Target, a tetratricopeptide TPR_1 repeat-containing protein from Methanobacterium: MGLLGPDRNSFYKKGLEKIQKGDFVGAIKHFDSTLAFDPEFAAAWCDKGVAFNNMGDNMEALKCYEKAIELDPSFLRAWYNKSVILYINDDFEGALKCTDKMLEMPLNESDQVNILNNKGMILNKLGRYREALDYYDKALEINPLEKVILENKKELEEKIGKK

Starting design, a 93-residue minibinder: SKKKKAEDDKTIKLFLEAIEKRLKVIAKQAGMSEDDVKKIMKEYRKEMEKVKDDPKKRDKYIKKVWKDVQKMFFKAFGMPPSKYYPKPYDDDD

In silico complex, binder last:
């Protein structure tokens, strides 16, 4: 009964403030206090993972993101953050699975553009170049002037000699 | 207090260690040398030493370093390091 209330939100807010000050250990302590009040608070798990990620502790970050996903399988932030860690560690098949899950969710246009572009980048790393170009094009259908995506498409086209 | 200052100094040390780890990941992707990372970190540590005892200037510099490294990450990987990464910075970005 008293596990959910102002104290949970107060500790959570302090955890976010600690991240902004670069105090990642302090952030984790406050998120742990948050989770002591509400162990099923997916956002607190996810932001604890962000603190670990900023410390370079990828394994601990992944554990936190996976807990957030277990608690809320539609929690977009946790899927996205997991996919980035997998991508930068060259687990492109794992990153692709996360991206496919995110594309099954309701997405605003900004998130849809970003995730479609990310899928293109992952497919490019997997050597699936034509599929990568298709996903860059899908993202550009939504936002035709996105400079980063235009550059990604141009670089891939030059790599494969298409244009 | 001495206790507060010691904790702040530890936090700054851990922050800069985290930044260096992130730069090494970026450097691997971007083809930067280890010497380039060392030069960047030497400058970050030098500037941090100047401001570490003034919480307002220190927090401003932490935000500057984060912004610099996020831009480098985005340039190297084409994606931000996390979704809803805390917006630590002013409107003038």
């Amino acid at each position: 009964m008293g596990l959910l209330g102002p104290d949970r939100n107060s500790f959570y807010k302090k955890g976010l403030e600690k991240i902004q000050k670069g105090d990642f250990v302090g952030a984790i302590k406050h998120f742990d206090s948050t989770l002591a009040f509400d162990p099923e608070f997916a956002a607190a798990w996810c932001d604890k993972g962000v603190a670990f990620n900023n410390m370079g502790d990828n394994m601990e970050a992944l554990k936190c993101y996976e807990k957030a996903i277990e608690l809320d399988p539609s929690f977009l932030r946790a899927w996205y953050n997991k996919s980035v860690i997998l991508y930068i560690n060259d687990d492109f098949e794992g990153a692709l699975k996360c991206t496919d899950k995110m594309l099954e969710m309701p997405l605003n246009e900004s998130d849809q553009v970003n995730i479609l572009n990310n899928k293109g980048m992952i497919l490019n790393k997997l050597g699936r170049y034509r599929e990568a170009l298709d996903y860059y094009d899908k993202a550009l259908e939504i936002n035709p002037l996105e400079k980063v995506i235009l550059e990604n498409k141009k670089e891939l086209e030059e790599k494969i000699g298409k244009k | 207090s001495k206790k507060k200052k010691a904790e702040d100094d530890k936090t700054i040390k851990l922050f800069l260690e985290a930044i260096e780890k992130r730069l090494k990941v970026i450097a691997k992707q971007a083809g930067m040398s280890e010497d380039d990372v060392k030069k960047i970190m030497k400058e970050y540590r030098k500037e941090m030493e100047k401001v570490k005892d003034d919480p307002k200037k220190r927090d401003k510099y932490i935000k500057k370093v984060w912004k610099d490294v996020q831009k480098m990450f985005f340039k190297a990987f084409g994606m931000p390091p996390s979704k809803y990464y805390p917006k630590p910075y002013d409107d003038d970005d």

The site is mostly helical. At one end, the target's K21, G22, D23, F24 and N54 meet the binder's first and third helices. Further along, the third helix rests on a hydrophobic patch around target Y87 and I88, and the loop after it runs past target Y80, N81 and D111. All structures and binding effects here are computed, and would need experiments to confirm them.

## Variant 1

The substitutions are M to A at position 79 and K to E at position 83, both in the loop. M79 lies against target V84, Y87, N118 and M121, while K83 contacts target Y80 and N81 and forms a salt bridge with D111. Carrying both, the binder is predicted to attach about as firmly, so the start remains the working design.

A79 meets target N114 and N118, and the salt bridge disappears. The binder shifts and makes new contacts with target Y80, Y87 and I88, which may offset the losses.

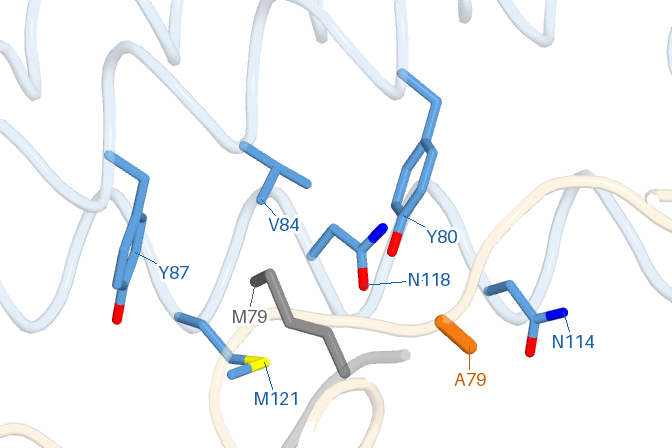
M to A at position 79 beside target V84, Y87, N118 and M121, with the old side chain gray, the new one orange and target residues blue. These views use one predicted model apiece and draw its polar contacts as dashes; the description keeps to bonds found in a majority of the models.

## Variant 2

Helix 3 takes W to R at position 66 and F to Y at position 74. W66 rests on target F24 and N54, and F74 on target V148. The computed outcome against the working design is a gain, and both are carried forward.

R66 lies along target I19 and hydrogen bonds to its backbone. Y74 keeps target V148 and adds a hydrogen bond to E146. Combining packing with a polar bond plausibly helps, though the two contributions cannot be separated.

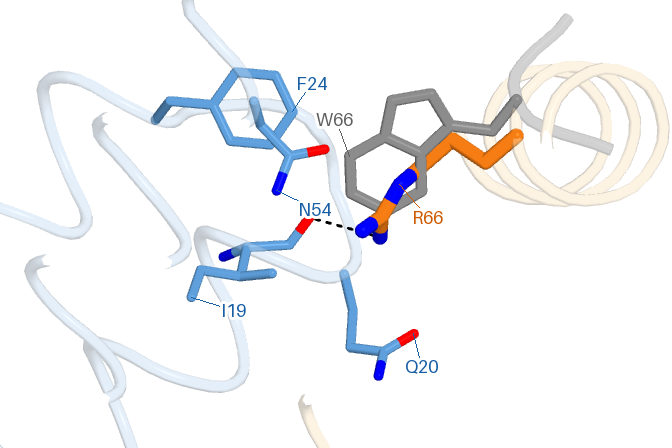
W to R at position 66, with target I19, F24 and N54.

## Variant 3

This variant pairs F to I at position 15 with D to T at position 90. F15, in helix 1, covers target G22 and F24, while D90, in the tail, has no lasting contact. Predicted binding falls sharply, and the pair is dropped.

I15 reaches only target G22, and the binder shifts, losing packing on target K21, Y87 and V148. The aromatic ring probably helps seat helix 1.

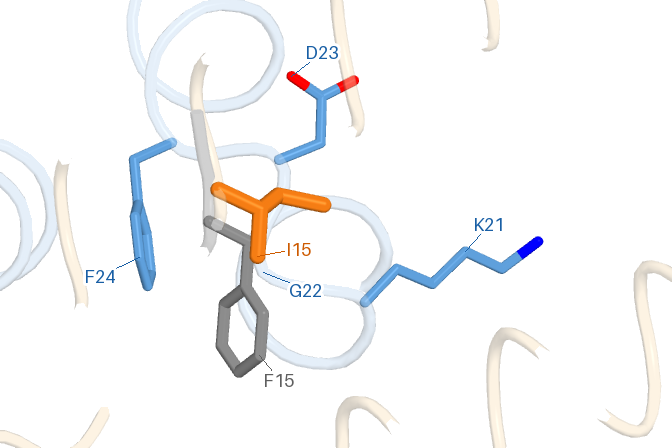
F to I at position 15, with target G22 and F24.

## Variant 4

The changes are F to E at position 77 and Y to E at position 85. F77 sits on target Y87 and I88, and Y85 grazes target R77. With these, the modelled binder holds far less firmly, so neither is kept.

E77 loses target I88, E85 makes only glancing contacts, and the hydrogen bonds from binder R66 and Y74 vanish. A charge on the hydrophobic patch is a likely cost.

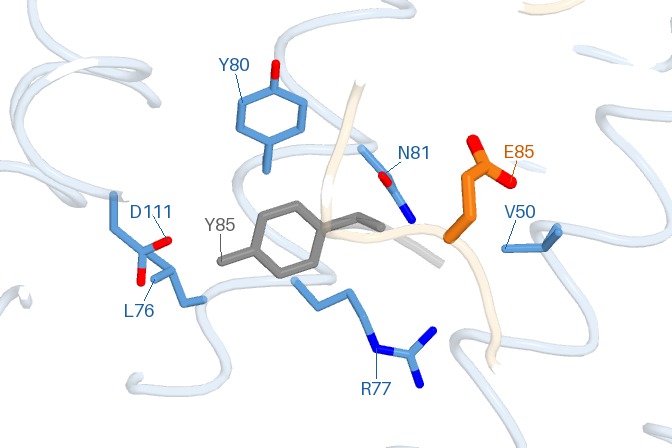
Y to E at position 85, with target V50 and R77.

## Variant 5

Here A to Q at position 18 joins D to E at position 90. A18, in helix 1, lightly touches target F24, N54 and M55, while D90 has no steady partner. The binder is expected to attach far less firmly, and the working design stands.

Q18 presses on target M55, and E90 stays unengaged. Space at position 18 may be tight, although the contacts alone do not explain so large a drop.

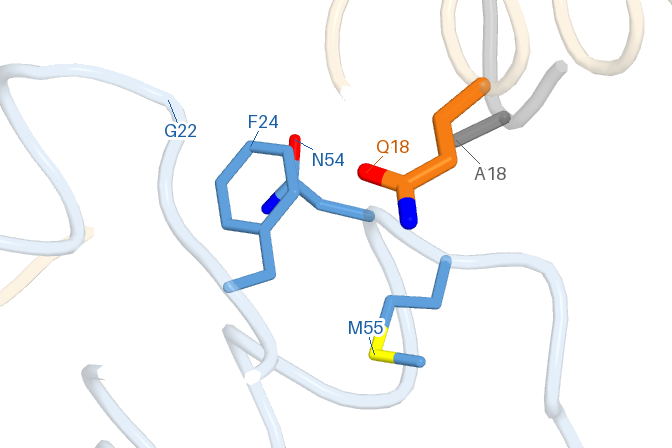
A to Q at position 18, with target F24, N54 and M55.

## Variant 6

The loop receives M to Q at position 79 and P to G at position 86. M79 contacts target Y87, N118 and M121, and P86 brushes target D47 and R77. The predicted outcome is roughly a wash, and neither is adopted.

Q79 hydrogen bonds to target N118, and the G86 backbone to target N54 and N81. The binder shifts and its Y74 loses target E146 and V148, so gains and losses may cancel.

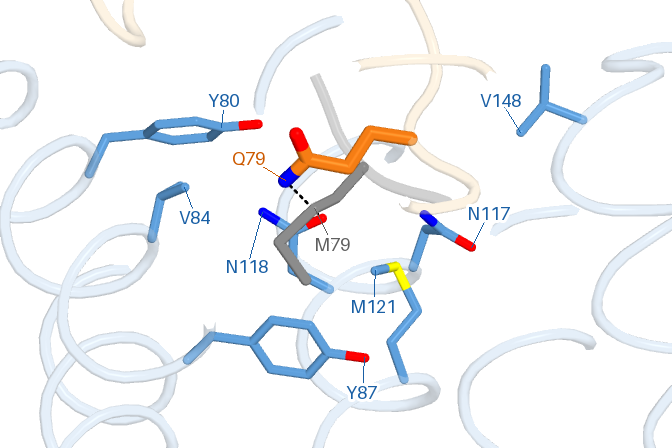
M to Q at position 79, with target Y87, N118 and M121.

## Variant 7

The substitutions are F to Y at position 73 and D to T at position 91. F73, in helix 3, sits against target V84 and I88, while D91 makes no stable contact. Computed binding goes down steeply, and both are discarded.

The binder cannot be placed reliably, so there are no new contacts to read. A hydroxyl may be hard to accommodate against these aliphatic side chains.

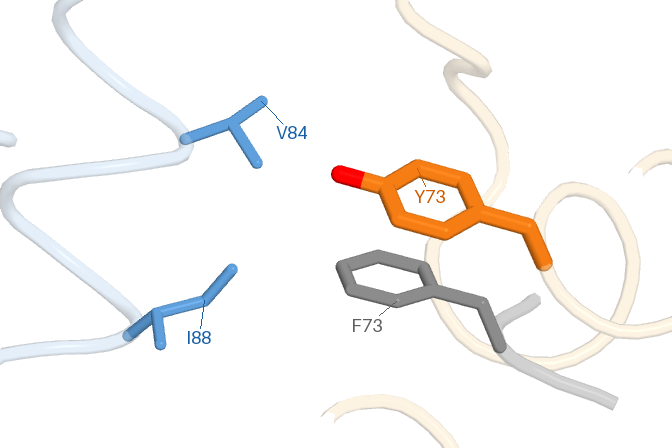
F to Y at position 73, with target V84 and I88.

## Variant 8

This variant combines A to L at position 18 with I to V at position 62. A18 skims target F24, N54 and M55, and I62 leans on target K21. The binder is predicted to hold far less firmly, and the pair is set aside.

L18 packs against target F24 and M55, but V62 scarcely reaches target K21, and binder R66 loses its bond to target I19. Extra bulk at 18, a shorter side chain at 62 or both could be responsible.

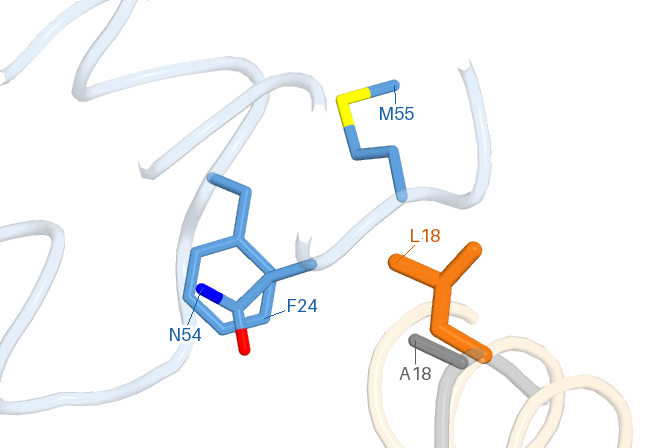
A to L at position 18, with target F24 and M55.

## Variant 9

The changes are T to Y at position 11 and P to Q at position 81. T11, in helix 1, contacts target D23, and P81 grazes target Y80. Carrying them, the binder is expected to attach less firmly, so they are not retained.

Y11 spreads over target G22 and D23, Q81 makes only faint contacts, and binder G78 loses its backbone bond to target N152. That loss may outweigh the added packing.

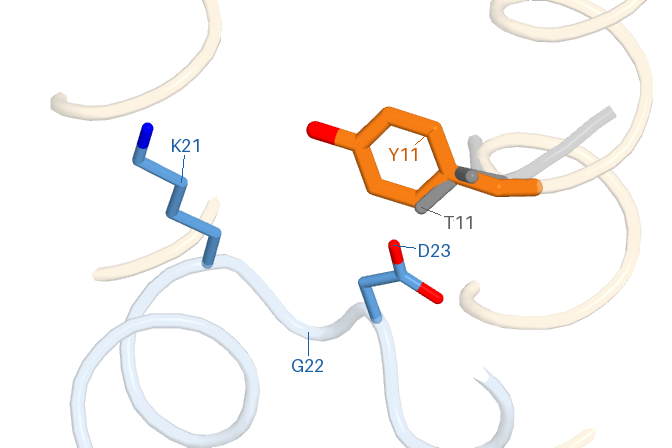
T to Y at position 11, with target G22 and D23.

## Variant 10

Here R to H at position 22 comes with D to S at position 91. R22, in helix 1, just reaches target N53 and N54, while D91 is unengaged. The computed outcome is a loss, leaving the working design unchanged.

H22 hydrogen bonds to the backbone of target N53 and N54, and S91 finds no partner. Binder Y74 loses its bond to target E146, suggesting a local gain paid for elsewhere.

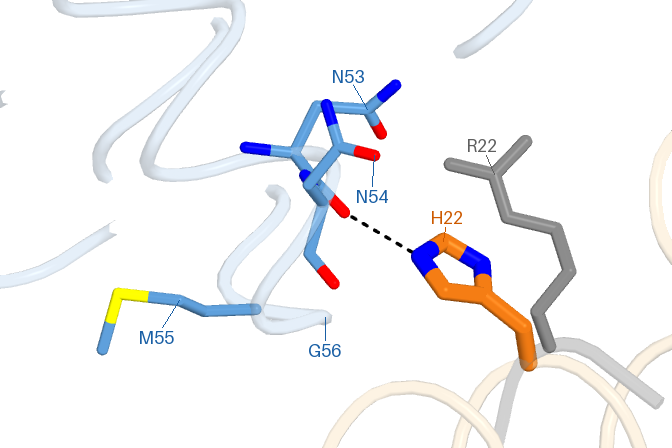
R to H at position 22, with target N53 and N54.

## Variant 11

The substitutions are A to R at position 18 and D to M at position 91. A18 sits at the edge of target F24, N54 and M55, and D91 has no lasting contact. Predicted binding drops a long way, and neither is kept.

No dependable placement emerges. Q, L and R at position 18 have all accompanied large losses, with different partner substitutions, which suggests this spot needs a small residue.

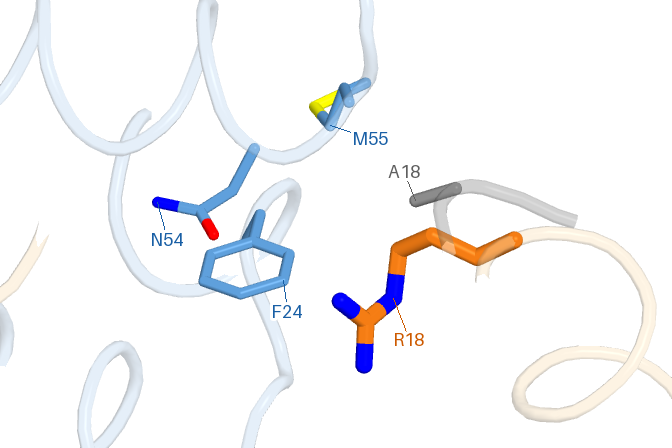
A to R at position 18, with target F24, N54 and M55.

## Variant 12

This variant has R to T at position 22 and P to W at position 80. R22 brushes target N53 and N54, while P80 rests on target N114 and bonds through its backbone to target Y80. The modelled binder holds less firmly, and the pair is dropped.

T22 makes no steady contact. W80 keeps the backbone bond but leaves target N114, and binder G78 loses target N152. Proline may suit the shape of this loop better than a bulky indole.

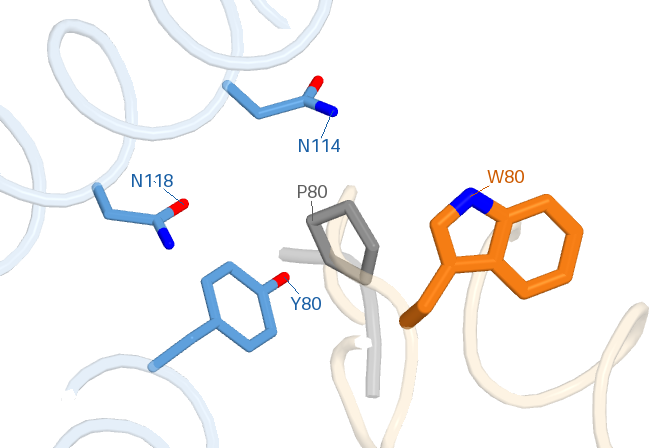
P to W at position 80, with target Y80 and N114.

## Variant 13

The loop takes Y to F at position 85 and P to L at position 88, where the old residues lightly touch target R77 and L16 respectively. The binder is predicted to attach less firmly, so the working design stays.

F85 now packs against target L16, and L88 against target Q20. These added contacts do not explain the decline.

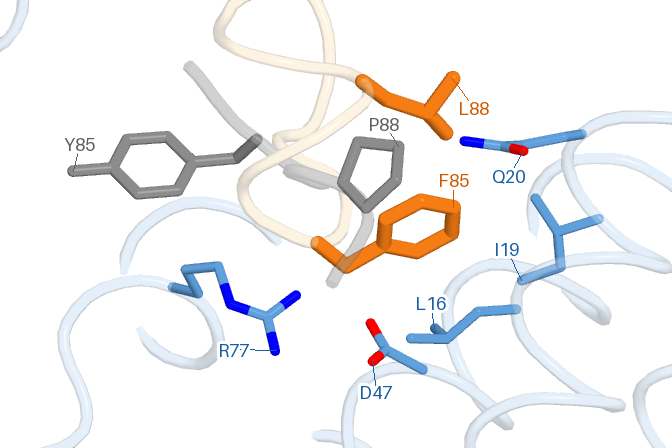
Y to F at position 85 and P to L at position 88, with target L16, Q20 and R77 and the old binder laid onto the new pose.

## Variant 14

The changes are T to I at position 11 and Y to E at position 84. T11 lies on target D23, and Y84 grazes target R77 and D111. The predicted outcome is a gain, and both enter the working design.

I11 keeps target D23, while E84 lies against target V50 and hydrogen bonds to N54. Binder R66 also gains a bond to target N54, and the binder's K83 backbone one to target R77. A better-seated loop may be the reason, though neither substitution is tested alone.

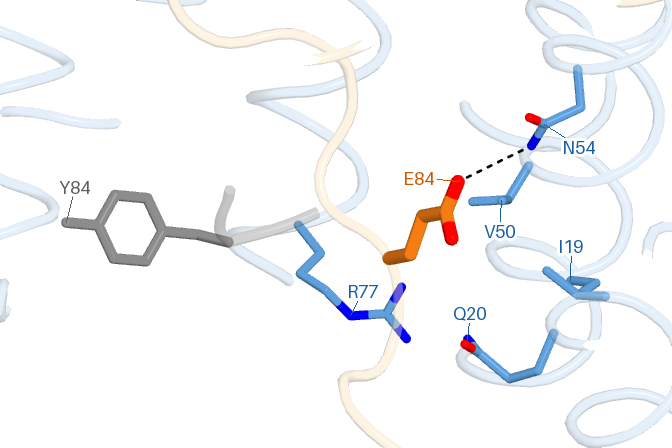
Y to E at position 84, with target V50, N54 and R77 and the old binder laid onto the new pose.

## Variant 15

Here F to L at position 73 joins P to V at position 81. F73 covers target V84 and I88, and P81 now has no steady contact. Computed binding falls sharply, and both are rejected.

The binder's placement is again uncertain. Together with the tyrosine result, this suggests that position 73 needs both the size and the nonpolar character of phenylalanine.

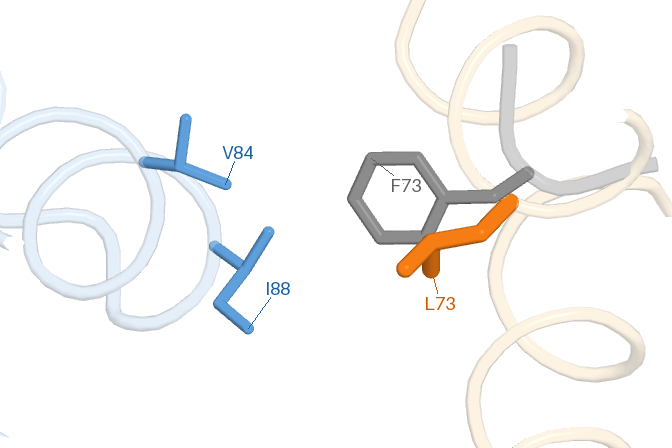
F to L at position 73, with target V84 and I88 and the variant laid onto the earlier design's pose.

## Variant 16

The substitutions are D to H at position 59 and P to S at position 88. D59, in helix 3, contacts target K21, and P88 skims target Q20. The binder is expected to hold about as firmly, and neither is adopted.

H59 touches target Q20 as well as K21, while S88 has no stable partner. Both positions seem peripheral enough to tolerate these changes.

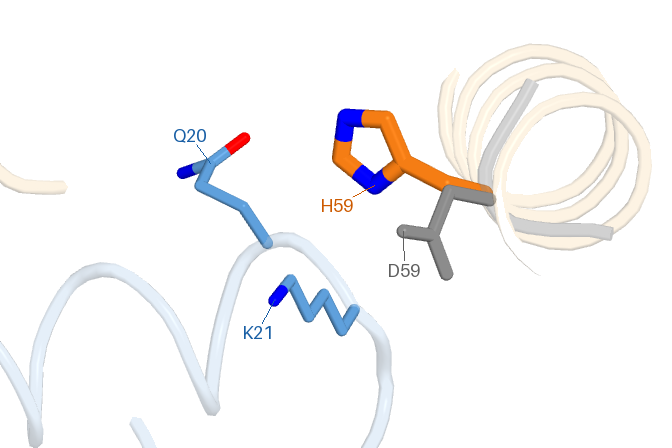
D to H at position 59, with target Q20 and K21.

## Variant 17

This variant pairs R to Q at position 22 with P to M at position 86. R22 now hydrogen bonds to the backbone of target N53, and P86 brushes target Q20. Carrying both, the binder is predicted to attach more firmly, and they are kept.

Q22 bonds to the backbone of target N54, M86 has no lasting contact, and binder S82 gains packing on target N81. Histidine at 22 also reaches that backbone in a losing variant, so the bond alone is not the explanation. Glutamine may fit more easily, or removing the proline may let the loop settle.

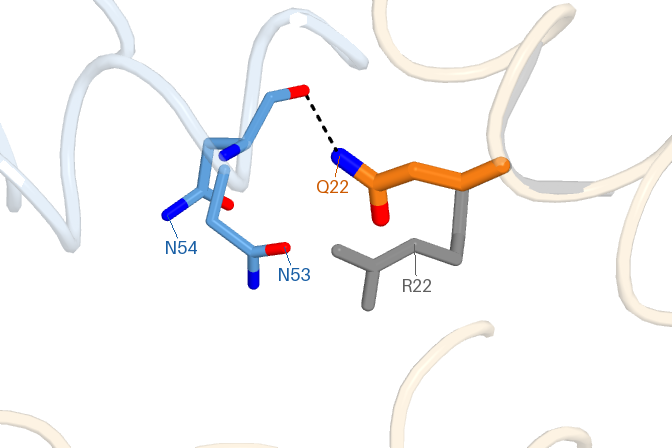
R to Q at position 22, with target N53 and N54.

## The resulting design

The best design is variant 17, which also carries the substitutions of variants 2 and 14. It is predicted to bind far better than the start, with a confidently modelled interface.

Final sequence: SKKKKAEDDKIIKLFLEAIEKQLKVIAKQAGMSEDDVKKIMKEYRKEMEKVKDDPKKRDKYIKKVRKDVQKMFYKAFGMPPSKEYMKPYDDDD

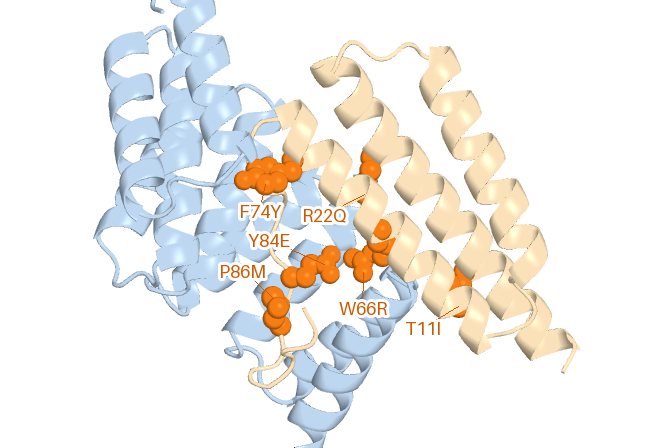
The final complex, with the target pale blue, the binder pale orange and side chains that differ from the start as orange spheres.

## What this target wants

The predictions favor phenylalanine anchors on the binder: F15 on target G22 and F24, and F73 and F77 on the patch formed by target V84, Y87 and I88. They also favor a small residue at binder position 18, with I62 retained against target K21.

Around these anchors, the favored binder side chains offer hydrogen bonds: R66 to target I19 and N54, Y74 to target E146, and Q22 to the backbone of target N54. Binder I11 rests on target D23, and E84 on target V50. These all arrive in paired substitutions, so their individual worth is uncertain. The binder's loop attaches through backbone bonds from G78, P80 and K83, while position 79 tolerates A or Q in variants that shift pose.

The predictions argue against enlarging position 18, replacing the phenylalanine anchors or putting charge on the hydrophobic patch. They also discourage adding bulk merely to make more contact, since several variants gain packing and still lose predicted binding.